Sequence edits to a nanobody directed at a SUKH-3 domain protein

The starting design was a 120-residue nanobody (VHH) that sat against a largely hydrophobic surface of a SUKH-3 domain-containing protein from the Acinetobacter calcoaceticus/baumannii complex. All structures and binding outcomes described here were computed, not measured.

Target sequence: MSHFKFYSAEGIDPAWIFEEYSLKAGSDLLPIGLGYSEHLTYFIDPSFKFYGGYDDHFCKIGDSVNSFFNNIFYEKNFIQL

Starting design: QVQLQESGGGLVQPGGSLRLSCAASGSIEDMDLIGWYRQDPGKGRELVALIIGESIRLYAGSVKGRFTISRDNAKNTVYLEMSSLKPEDTAVYYCNAYRGTSKYGVEEFWGQGTQVTVSS

Modelled complex:
């Protein structure tokens, strides 16, 4: 069983929050899922960088697939943006 | 333990096509991320295509429009269809997968690689 759920964009925050996240990231973002215990929505950008957002909180999670998984499961080194 | 094995590499002329396969020794249905990486000698591995869950597919800019990643859960196989190949696509191609678990967090699997050579 997966540790997070994959979903379409219909399952994320309102569009204005999505635009605010993209501004903070400096990049277009694609939602990829929801973290079970953290209530974060996970995002990826065109350079394969990973982010998390919830309401007005937004963070960078990893610069690679490996660091993304390491941070969401182990290190939790989220960088608030 | 899931093991991944790539096949389908070879020598092809510029403009040609290849289909790479990545056969898994077990179910891939619960894999969270599945990707293809490539590596030039002496360099790090570059992610070229990624499936997230069942349907989200993403590509590096250098291959977008030319490569297609797909998965066939019934055959436990991942594919990379490569068209309009260029000499710059010459590399060893690796299949990779990640699966989240509640006990240990995440499991990571790599194949052994298959050589793709694009040359006149």
């Amino acid at each position: 069983m997966s540790h997070f759920k994959f979903y379409s964009a219909e399952g994320i925050d309102p569009a204005w929050i999505f635009e605010e996240y993209s501004l903070k990231a400096g990049s277009d973002l694609l939602p990829i899922g929801l973290g079970y215990s953290e209530h974060l929505t996970y995002f990826i950008d065109p350079s394969f960088k990973f982010y998390g957002g919830y309401d007005d909180h937004f963070c960078k999670i990893g610069d690679s697939v490996n660091s993304f998984f390491n941070n969401i499961f182990y290190e939790k080194n989220f960088i608030q943006l | 333990q899931v093991q991944l094995q790539e096949s389908g590499g070879g020598l092809v002329q510029p403009g040609g096509s290849l289909r790479l396969s990545c056969a898994a020794s077990g179910s891939i249905e619960d894999m969270d991320l599945i990707g293809w990486y490539r590596q030039d000698p002496g360099k790090g591995r570059e992610l070229v295509a990624l499936i997230i869950g069942e349907s989200i597919r993403l590509y590096a800019g250098s291959v977008k429009g030319r490569f297609t990643i797909s998965r066939d859960n019934a055959k436990n196989t991942v594919y990379l269809e490569m068209s309009s190949l260029k000499p710059e696509d010459t590399a060893v191609y690796y299949c990779n997968a990640y699966r989240g678990t509640s006990k240990y967090g995440v499991e990571e699997f790599w194949g052994q690689g298959t050589q793709v050579t694009v040359s006149s």

Residues were numbered sequentially along each chain, not by an antibody scheme. Binder Leu33 (CDR1) and Tyr98 (CDR3) lay against the target's helical residues Val65 and Phe69, and binder Val106 reached target Phe69, Phe73 and Tyr74. Binder Tyr104 and Val106 made backbone hydrogen bonds to target Tyr74. In CDR2, Leu50 bridged target Phe48 and Val65, while binder Ile52, Ile56 and Leu58 together covered target Phe6 and the strand residues Leu30, Ile32 and Ile44. Framework Leu47 met target Phe48, and binder Asp32 contacted the target's N-terminal loop.

1. D32L, Y104W and G105L gave much poorer predicted binding than the starting design, which remained the baseline. Binder Asp32 had hydrogen-bonded to target Ser2, which a leucine side chain cannot do, and the other edits added bulk near target Tyr74. The variant could not be placed reliably, so the cause was unresolved.

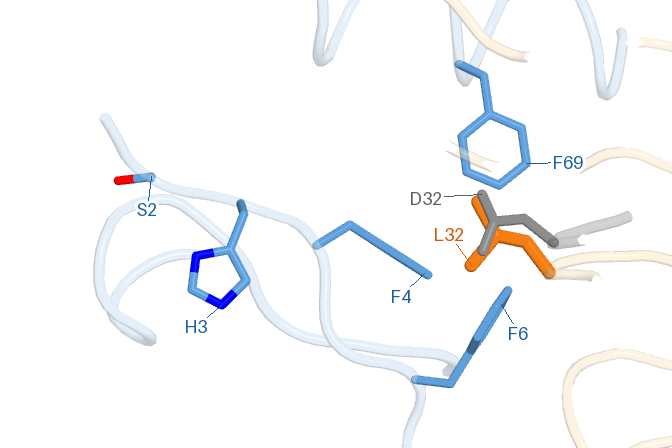
D32L is shown with target Ser2, Phe4 and Phe6, with the old side chain gray, the new one orange and target residues blue. Throughout, dashed lines are the polar contacts of just the one model drawn; some don't hold up in repeat predictions, and the text doesn't count them.

2. L50G, I52W and G53L were predicted to make the binder bind far worse. Glycine removed the side chain that had bridged target Phe48 and Val65, while the larger residues at binder positions 52 and 53 may have crowded target Phe6. No dependable complex emerged to test either explanation.

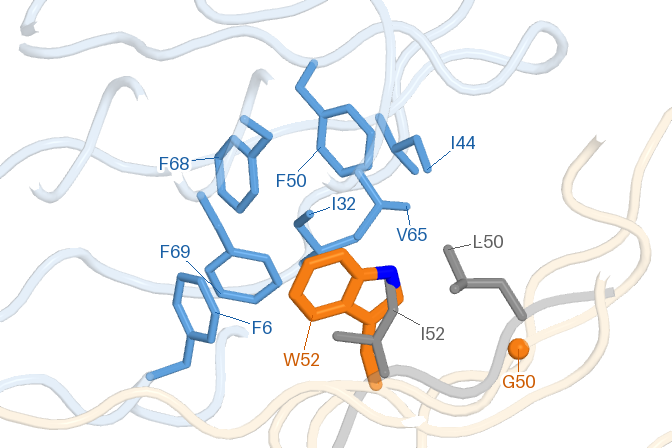
I52W and L50G are shown with target Phe6, Ile32, Ile44 and Val65.

3. This round concerned L50T and Y98L, which greatly hurt predicted binding. Both original binder residues had rested on target Val65, and their smaller replacements probably covered this hydrophobic area less well, although the variant's placement was uncertain.

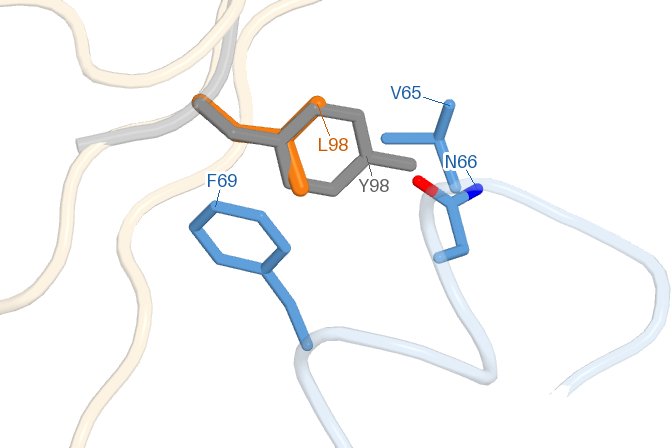
Y98L is shown with target Val65, Asn66 and Phe69.

4. The variant with G100I and Y104D was predicted to bind more tightly and became the baseline. Binder Gly100 had only grazed the target, whereas Ile100 settled against target Phe4, Phe69 and Phe73. Binder Asp104 lacked the backbone hydrogen bond that Tyr104 had made to target Tyr74. Filling the aromatic cluster with an aliphatic side chain was the likelier source of the gain, though the edits were not separated.

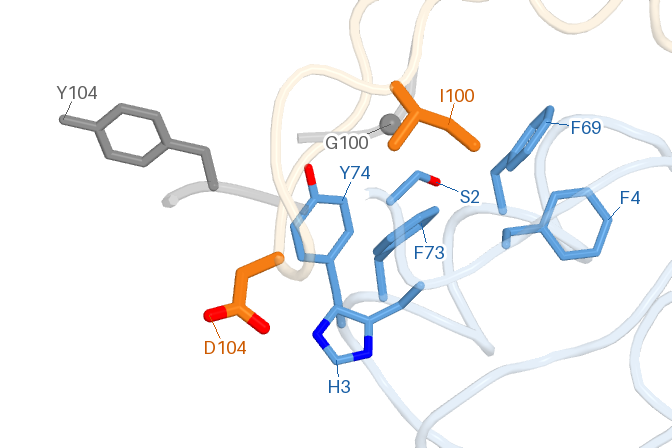
G100I and Y104D are shown with target Phe4, Phe69, Phe73 and Tyr74.

5. The result of I56K and E108V was poorer predicted binding. Binder position 56 exchanged hydrophobic contact with target Ile32 for a hydrogen bond to the backbone of target Pro31, and position 108 lost a marginal contact with target Asn66. The new bond may not have repaid the lost packing.

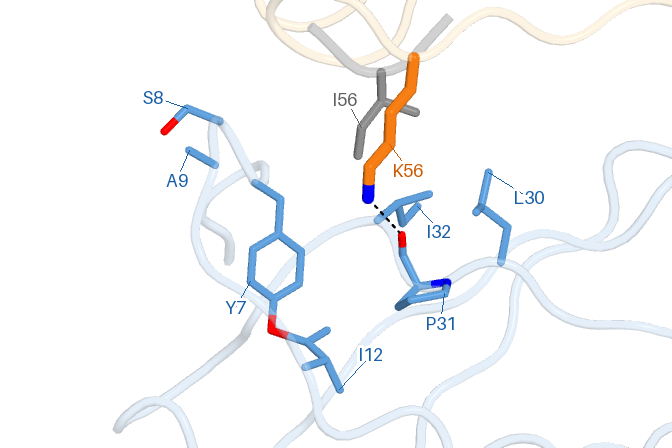
I56K is shown with target Leu30, Pro31 and Ile32.

6. L50Q and Y98R made the binder much worse in the predictions, leaving no trustworthy binding mode. Both positions had covered target Val65 and its nonpolar neighbours, where burying an amide and a positive charge would probably be costly.

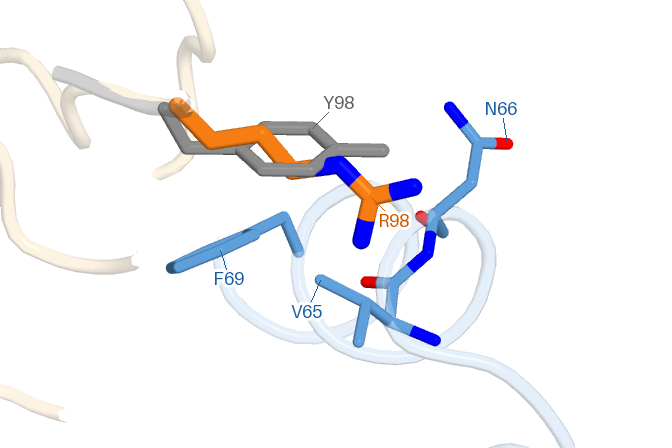
Y98R is shown with target Val65, Asn66 and Phe69, with the variant laid onto the earlier design's pose.

7. Next came I56R and Y98E, which severely impaired modelled binding. Binder Arg56 hydrogen-bonded to the backbone of target Ala9 and Pro31 instead of resting on Ile32. Binder Glu98 only brushed target Val65 and Asn66, and left Phe69. Binder Leu50 also lost target Val65, and binder Val106 its hydrogen bond to target Tyr74. Polar contacts again seemed a poor substitute for hydrophobic ones.

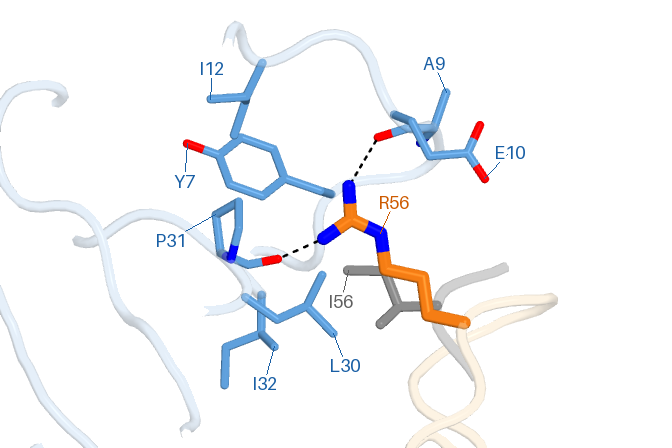
I56R is shown with target Ala9, Pro31 and Ile32.

8. The variant with K103Q and D104N was predicted to bind about as tightly as the baseline and was not kept. Binder Gln103 lost the lysine's faint contacts, while Asn104 lay against target Met1 and His3 and hydrogen-bonded to the backbone of target Ser2. These contacts at the chain end brought no apparent net benefit.

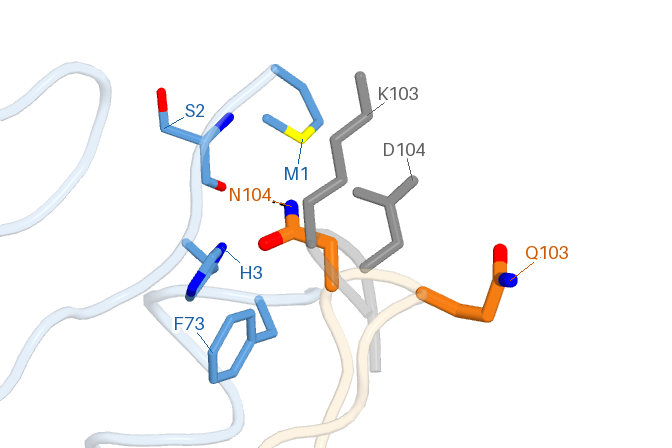
D104N and K103Q are shown with target Met1, Ser2, His3 and Phe73.

9. L50E, Y98H and D104Y yielded much poorer computed binding, and the binder could not be positioned with confidence. Tyrosine at 104 had been compatible with the starting complex, so the more likely causes were the charge at 50 and the smaller, more polar ring at 98, both positions that had faced target Val65.

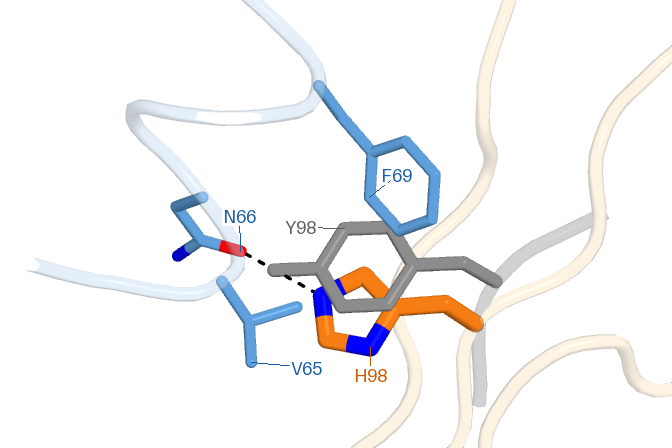
Y98H is shown with target Val65, Asn66 and Phe69.

10. With L33I, L50Y and G105L, the binder was expected to bind worse. Binder Ile33 added target Phe6 to its contacts, but binder Tyr50 kept Val65 and lost Phe48. In CDR3, Tyr98 lost target Phe69 and Ile100 lost target Phe4, while CDR2 gained other strand contacts. This suggested a shift of the binder, possibly to accommodate the larger ring.

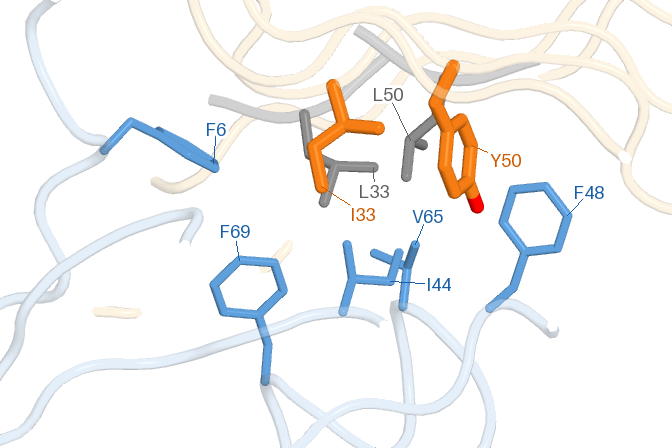
L33I and L50Y are shown with target Phe6, Phe48, Val65 and Phe69.

11. This round combined L50F, Y59I and G105L, which hurt predicted binding. The binder's new Phe50 held target Phe48 but lost Val65, and binder Ile59 made no lasting contact. As in round 10, strand contacts grew while CDR3 gave up contacts with the target's aromatic cluster. Both rounds included G105L, so the ring at 50 could not be blamed alone.

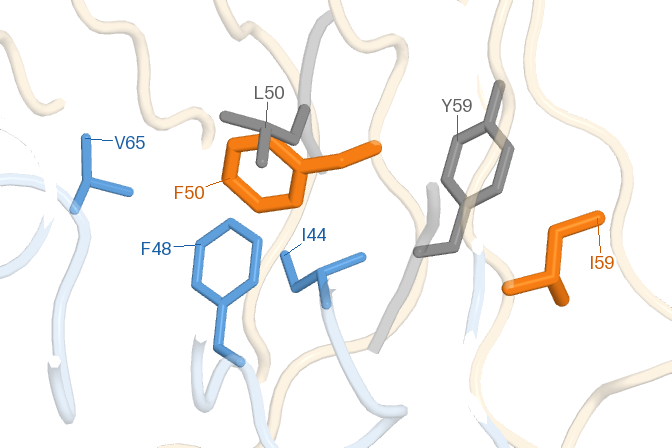
L50F and Y59I are shown with target Ile44, Phe48 and Val65.

12. The variant with L58F, Y98F and D104E was predicted to bind far less tightly than the baseline. Binder Phe58 added target Asp45, Pro46 and Phe48 to its contacts, binder Phe98 retained target Val65 and Phe69 and added Asn66, and binder Glu104 stayed peripheral. The contacts did not explain the loss.

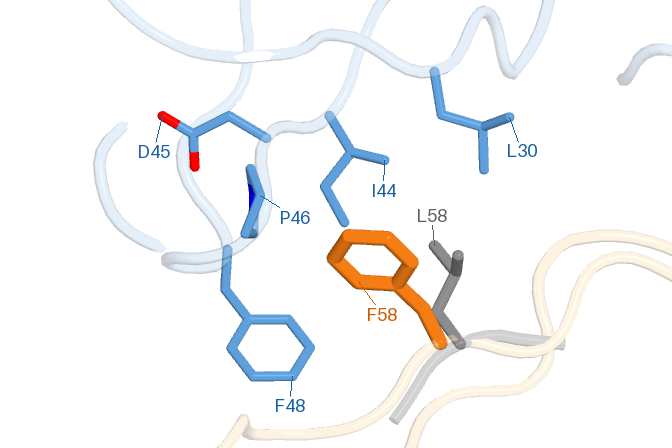
L58F is shown with target Leu30, Ile44, Asp45, Pro46 and Phe48.

13. The outcome of S55A, I56D and D104N was much poorer predicted binding. Binder Asp56 lay against target Leu30 rather than Ile32, a presumably unfavourable setting for a carboxylate. Despite some gains elsewhere, binder Leu50 lost target Val65, and binder Val106 lost both target Phe73 and its hydrogen bond to Tyr74.

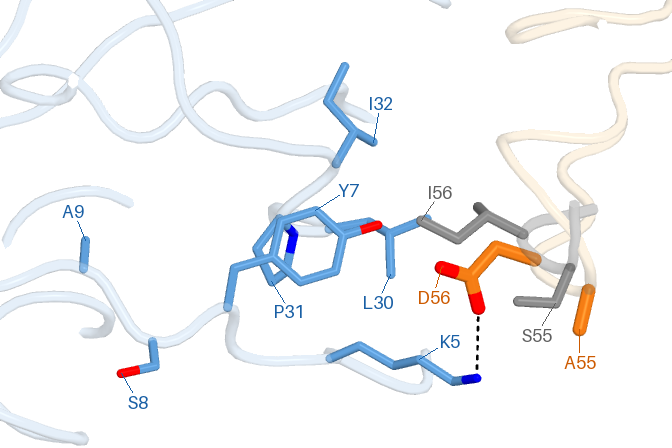
I56D and S55A are shown with target Ser8, Ala9, Leu30 and Ile32.

14. L50I, I52F and V106T were computed to weaken binding. Binder Phe52 additionally reached target Ile44 and Phe50, but binder Ile50 scarcely met target Phe48 and Val65, and binder Thr106 lost target Tyr74. The poor contact made by leucine's isomer suggested that shape mattered at binder position 50 as well as hydrophobicity.

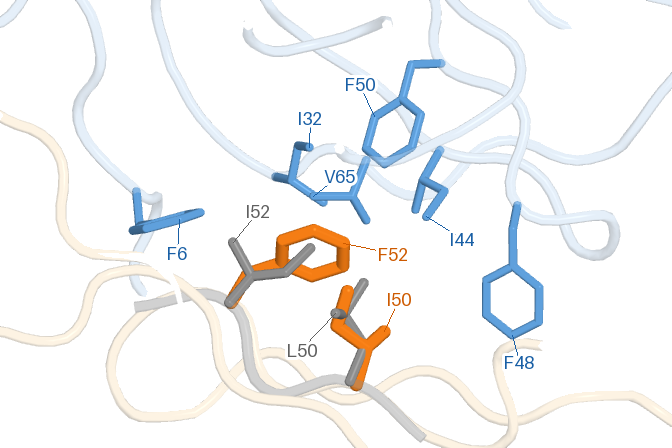
I52F and L50I are shown with target Phe6, Ile44, Phe48, Phe50 and Val65.

15. G53S, I56S and D104Y were tried together, and they hurt modelled binding. Binder Ser53 gained contact with target Phe6, and binder Tyr104 recovered its backbone hydrogen bond to target Tyr74. However, the short binder Ser56 did not reach target Ile32, binder Leu50 lost target Val65, and binder Val106 lost its own hydrogen bond. These losses apparently outweighed the gains.

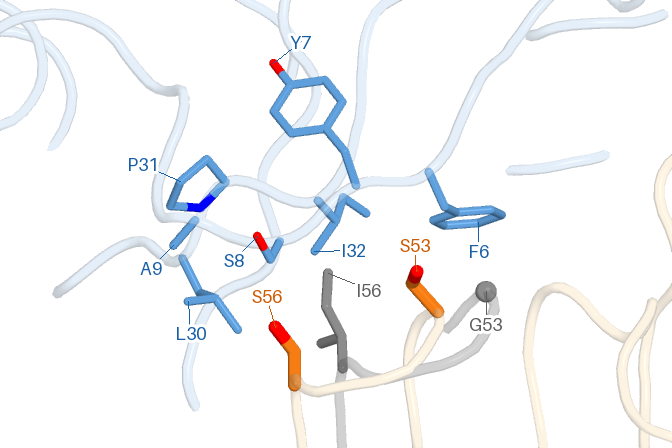
I56S and G53S are shown with target Phe6, Ser8, Leu30 and Ile32.

16. The variant with S55R, Y98V and S102Q was expected to bind much less tightly than the baseline. Binder Val98 touched target Phe69 but no longer Val65, and binder Val106 lost its hydrogen bond to target Tyr74. Binder positions 55 and 102 remained marginal, making the shortened side chain at 98 the most plausible cause.

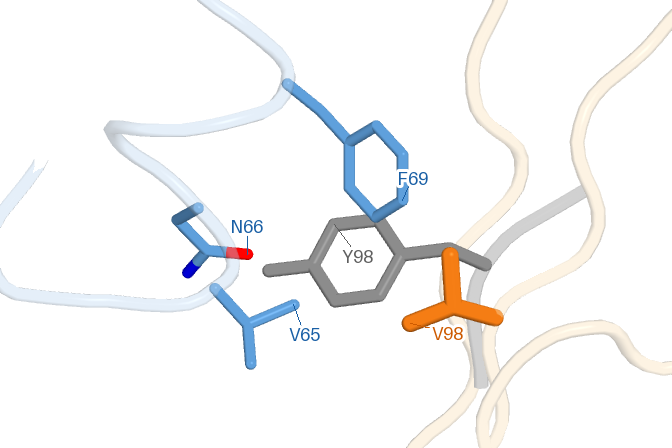
Y98V is shown with target Val65, Asn66 and Phe69.

17. L33F, G105T and E107D gave improved predicted binding, and all were carried into the baseline. Binder Phe33 kept target Val65 and Phe69 and extended to target Phe4 and Phe50, consistent with a ring filling an aromatic recess more fully than leucine. Binder Thr105 came to rest on target Tyr74 and may also have contributed. Binder position 107 remained out of stable contact.

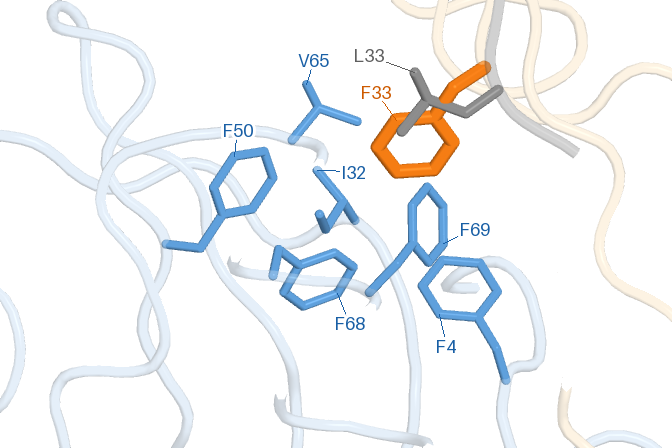
L33F is shown with target Phe4, Phe50, Val65 and Phe69.

18. D32S, F33H and L58Y were predicted to make the binder bind far worse, with no reliable complex. Histidine probably suited the nonpolar recess around binder position 33 poorly. The other edits could also have disturbed packing, at target Phe6 for binder position 32 and at target Leu30 and Ile44 for position 58.

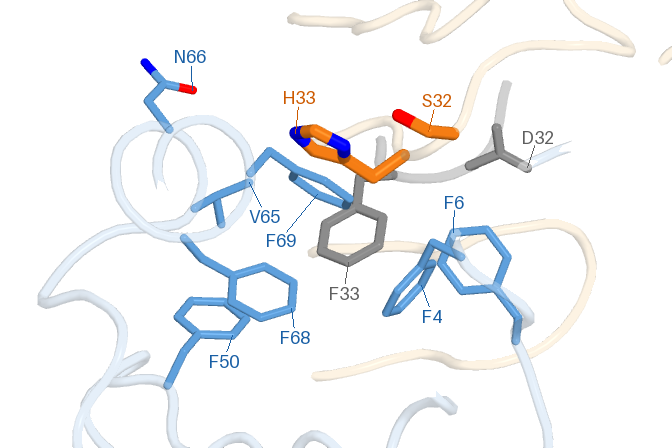
F33H and D32S are shown with target Phe4, Phe6, Phe50, Val65 and Phe69.

19. This round introduced M31I, E54Q and V106P, which helped predicted binding and were kept. Binder positions 31 and 54 had no persistent target contact before or after. Binder Val106 had by then rested on target Phe69 and Phe73, whereas Pro106 lay against target Phe73 and Tyr74. Binder Tyr98 gained a hydrogen bond to target Asn66, while binder Ile56 and Asp104 lost target Ile32 and Phe73, respectively. Proline may have stiffened CDR3 in a suitable shape, but its effect was not isolated.

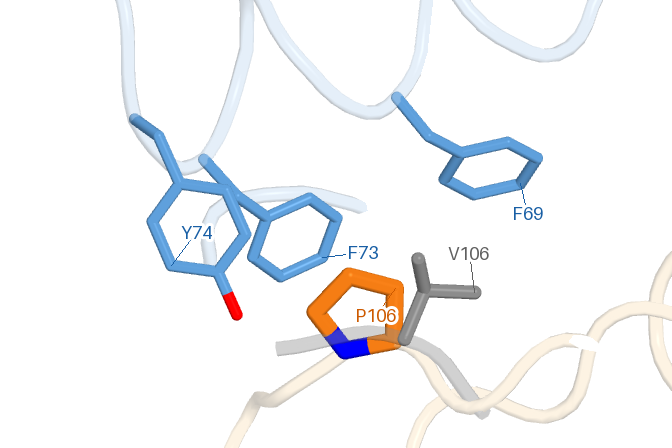
V106P is shown with target Phe69, Phe73 and Tyr74.

The round 19 variant was the best overall and was predicted to bind far better than the start, with a confidently modelled interface. It carried M31I, L33F, E54Q, G100I, Y104D, G105T, V106P and E107D.

Final design: QVQLQESGGGLVQPGGSLRLSCAASGSIEDIDFIGWYRQDPGKGRELVALIIGQSIRLYAGSVKGRFTISRDNAKNTVYLEMSSLKPEDTAVYYCNAYRITSKDTPDEFWGQGTQVTVSS

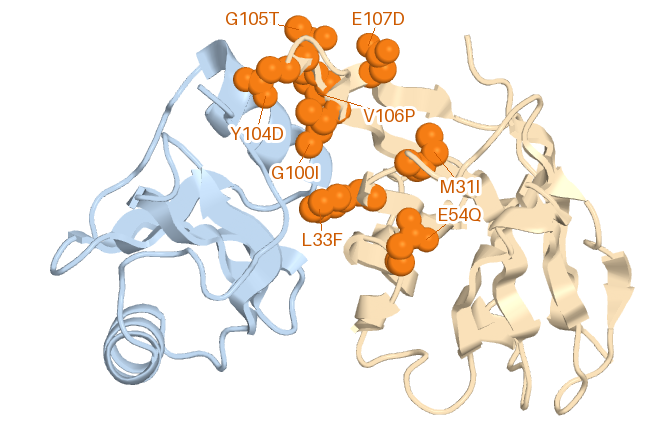
The whole final complex is shown with the target pale blue, the binder pale orange and side chains that differ from the start as orange spheres.

Overall, the predictions favoured closely fitted hydrophobic side chains, although edits always came in groups and individual preferences were therefore inferred. The target's aromatic cluster and adjoining helical surface were best served by an aromatic ring at binder position 33, a branched aliphatic residue at 100, proline at 106 and tyrosine at 98, which combined packing with a hydrogen bond to target Asn66. Toward the target's strands, binder Leu47, Leu50, Ile52 and Leu58 supplied aliphatic cover, and only leucine at 50 was seen to bridge target Phe48 and Val65. Polar residues fitted at the rim, where binder Asp104 ultimately hydrogen-bonded to target His3 and binder Asp32 lay against target Phe6.

The predictions disfavoured every variant that replaced binder Leu50 or Tyr98, put an aromatic ring at 52 or 58, or placed a polar or charged residue at 56, even though Ile56 no longer rested on target Ile32 in the final complex. Extra contacts or peripheral hydrogen bonds did not improve predicted binding when coverage of target Val65 was lost.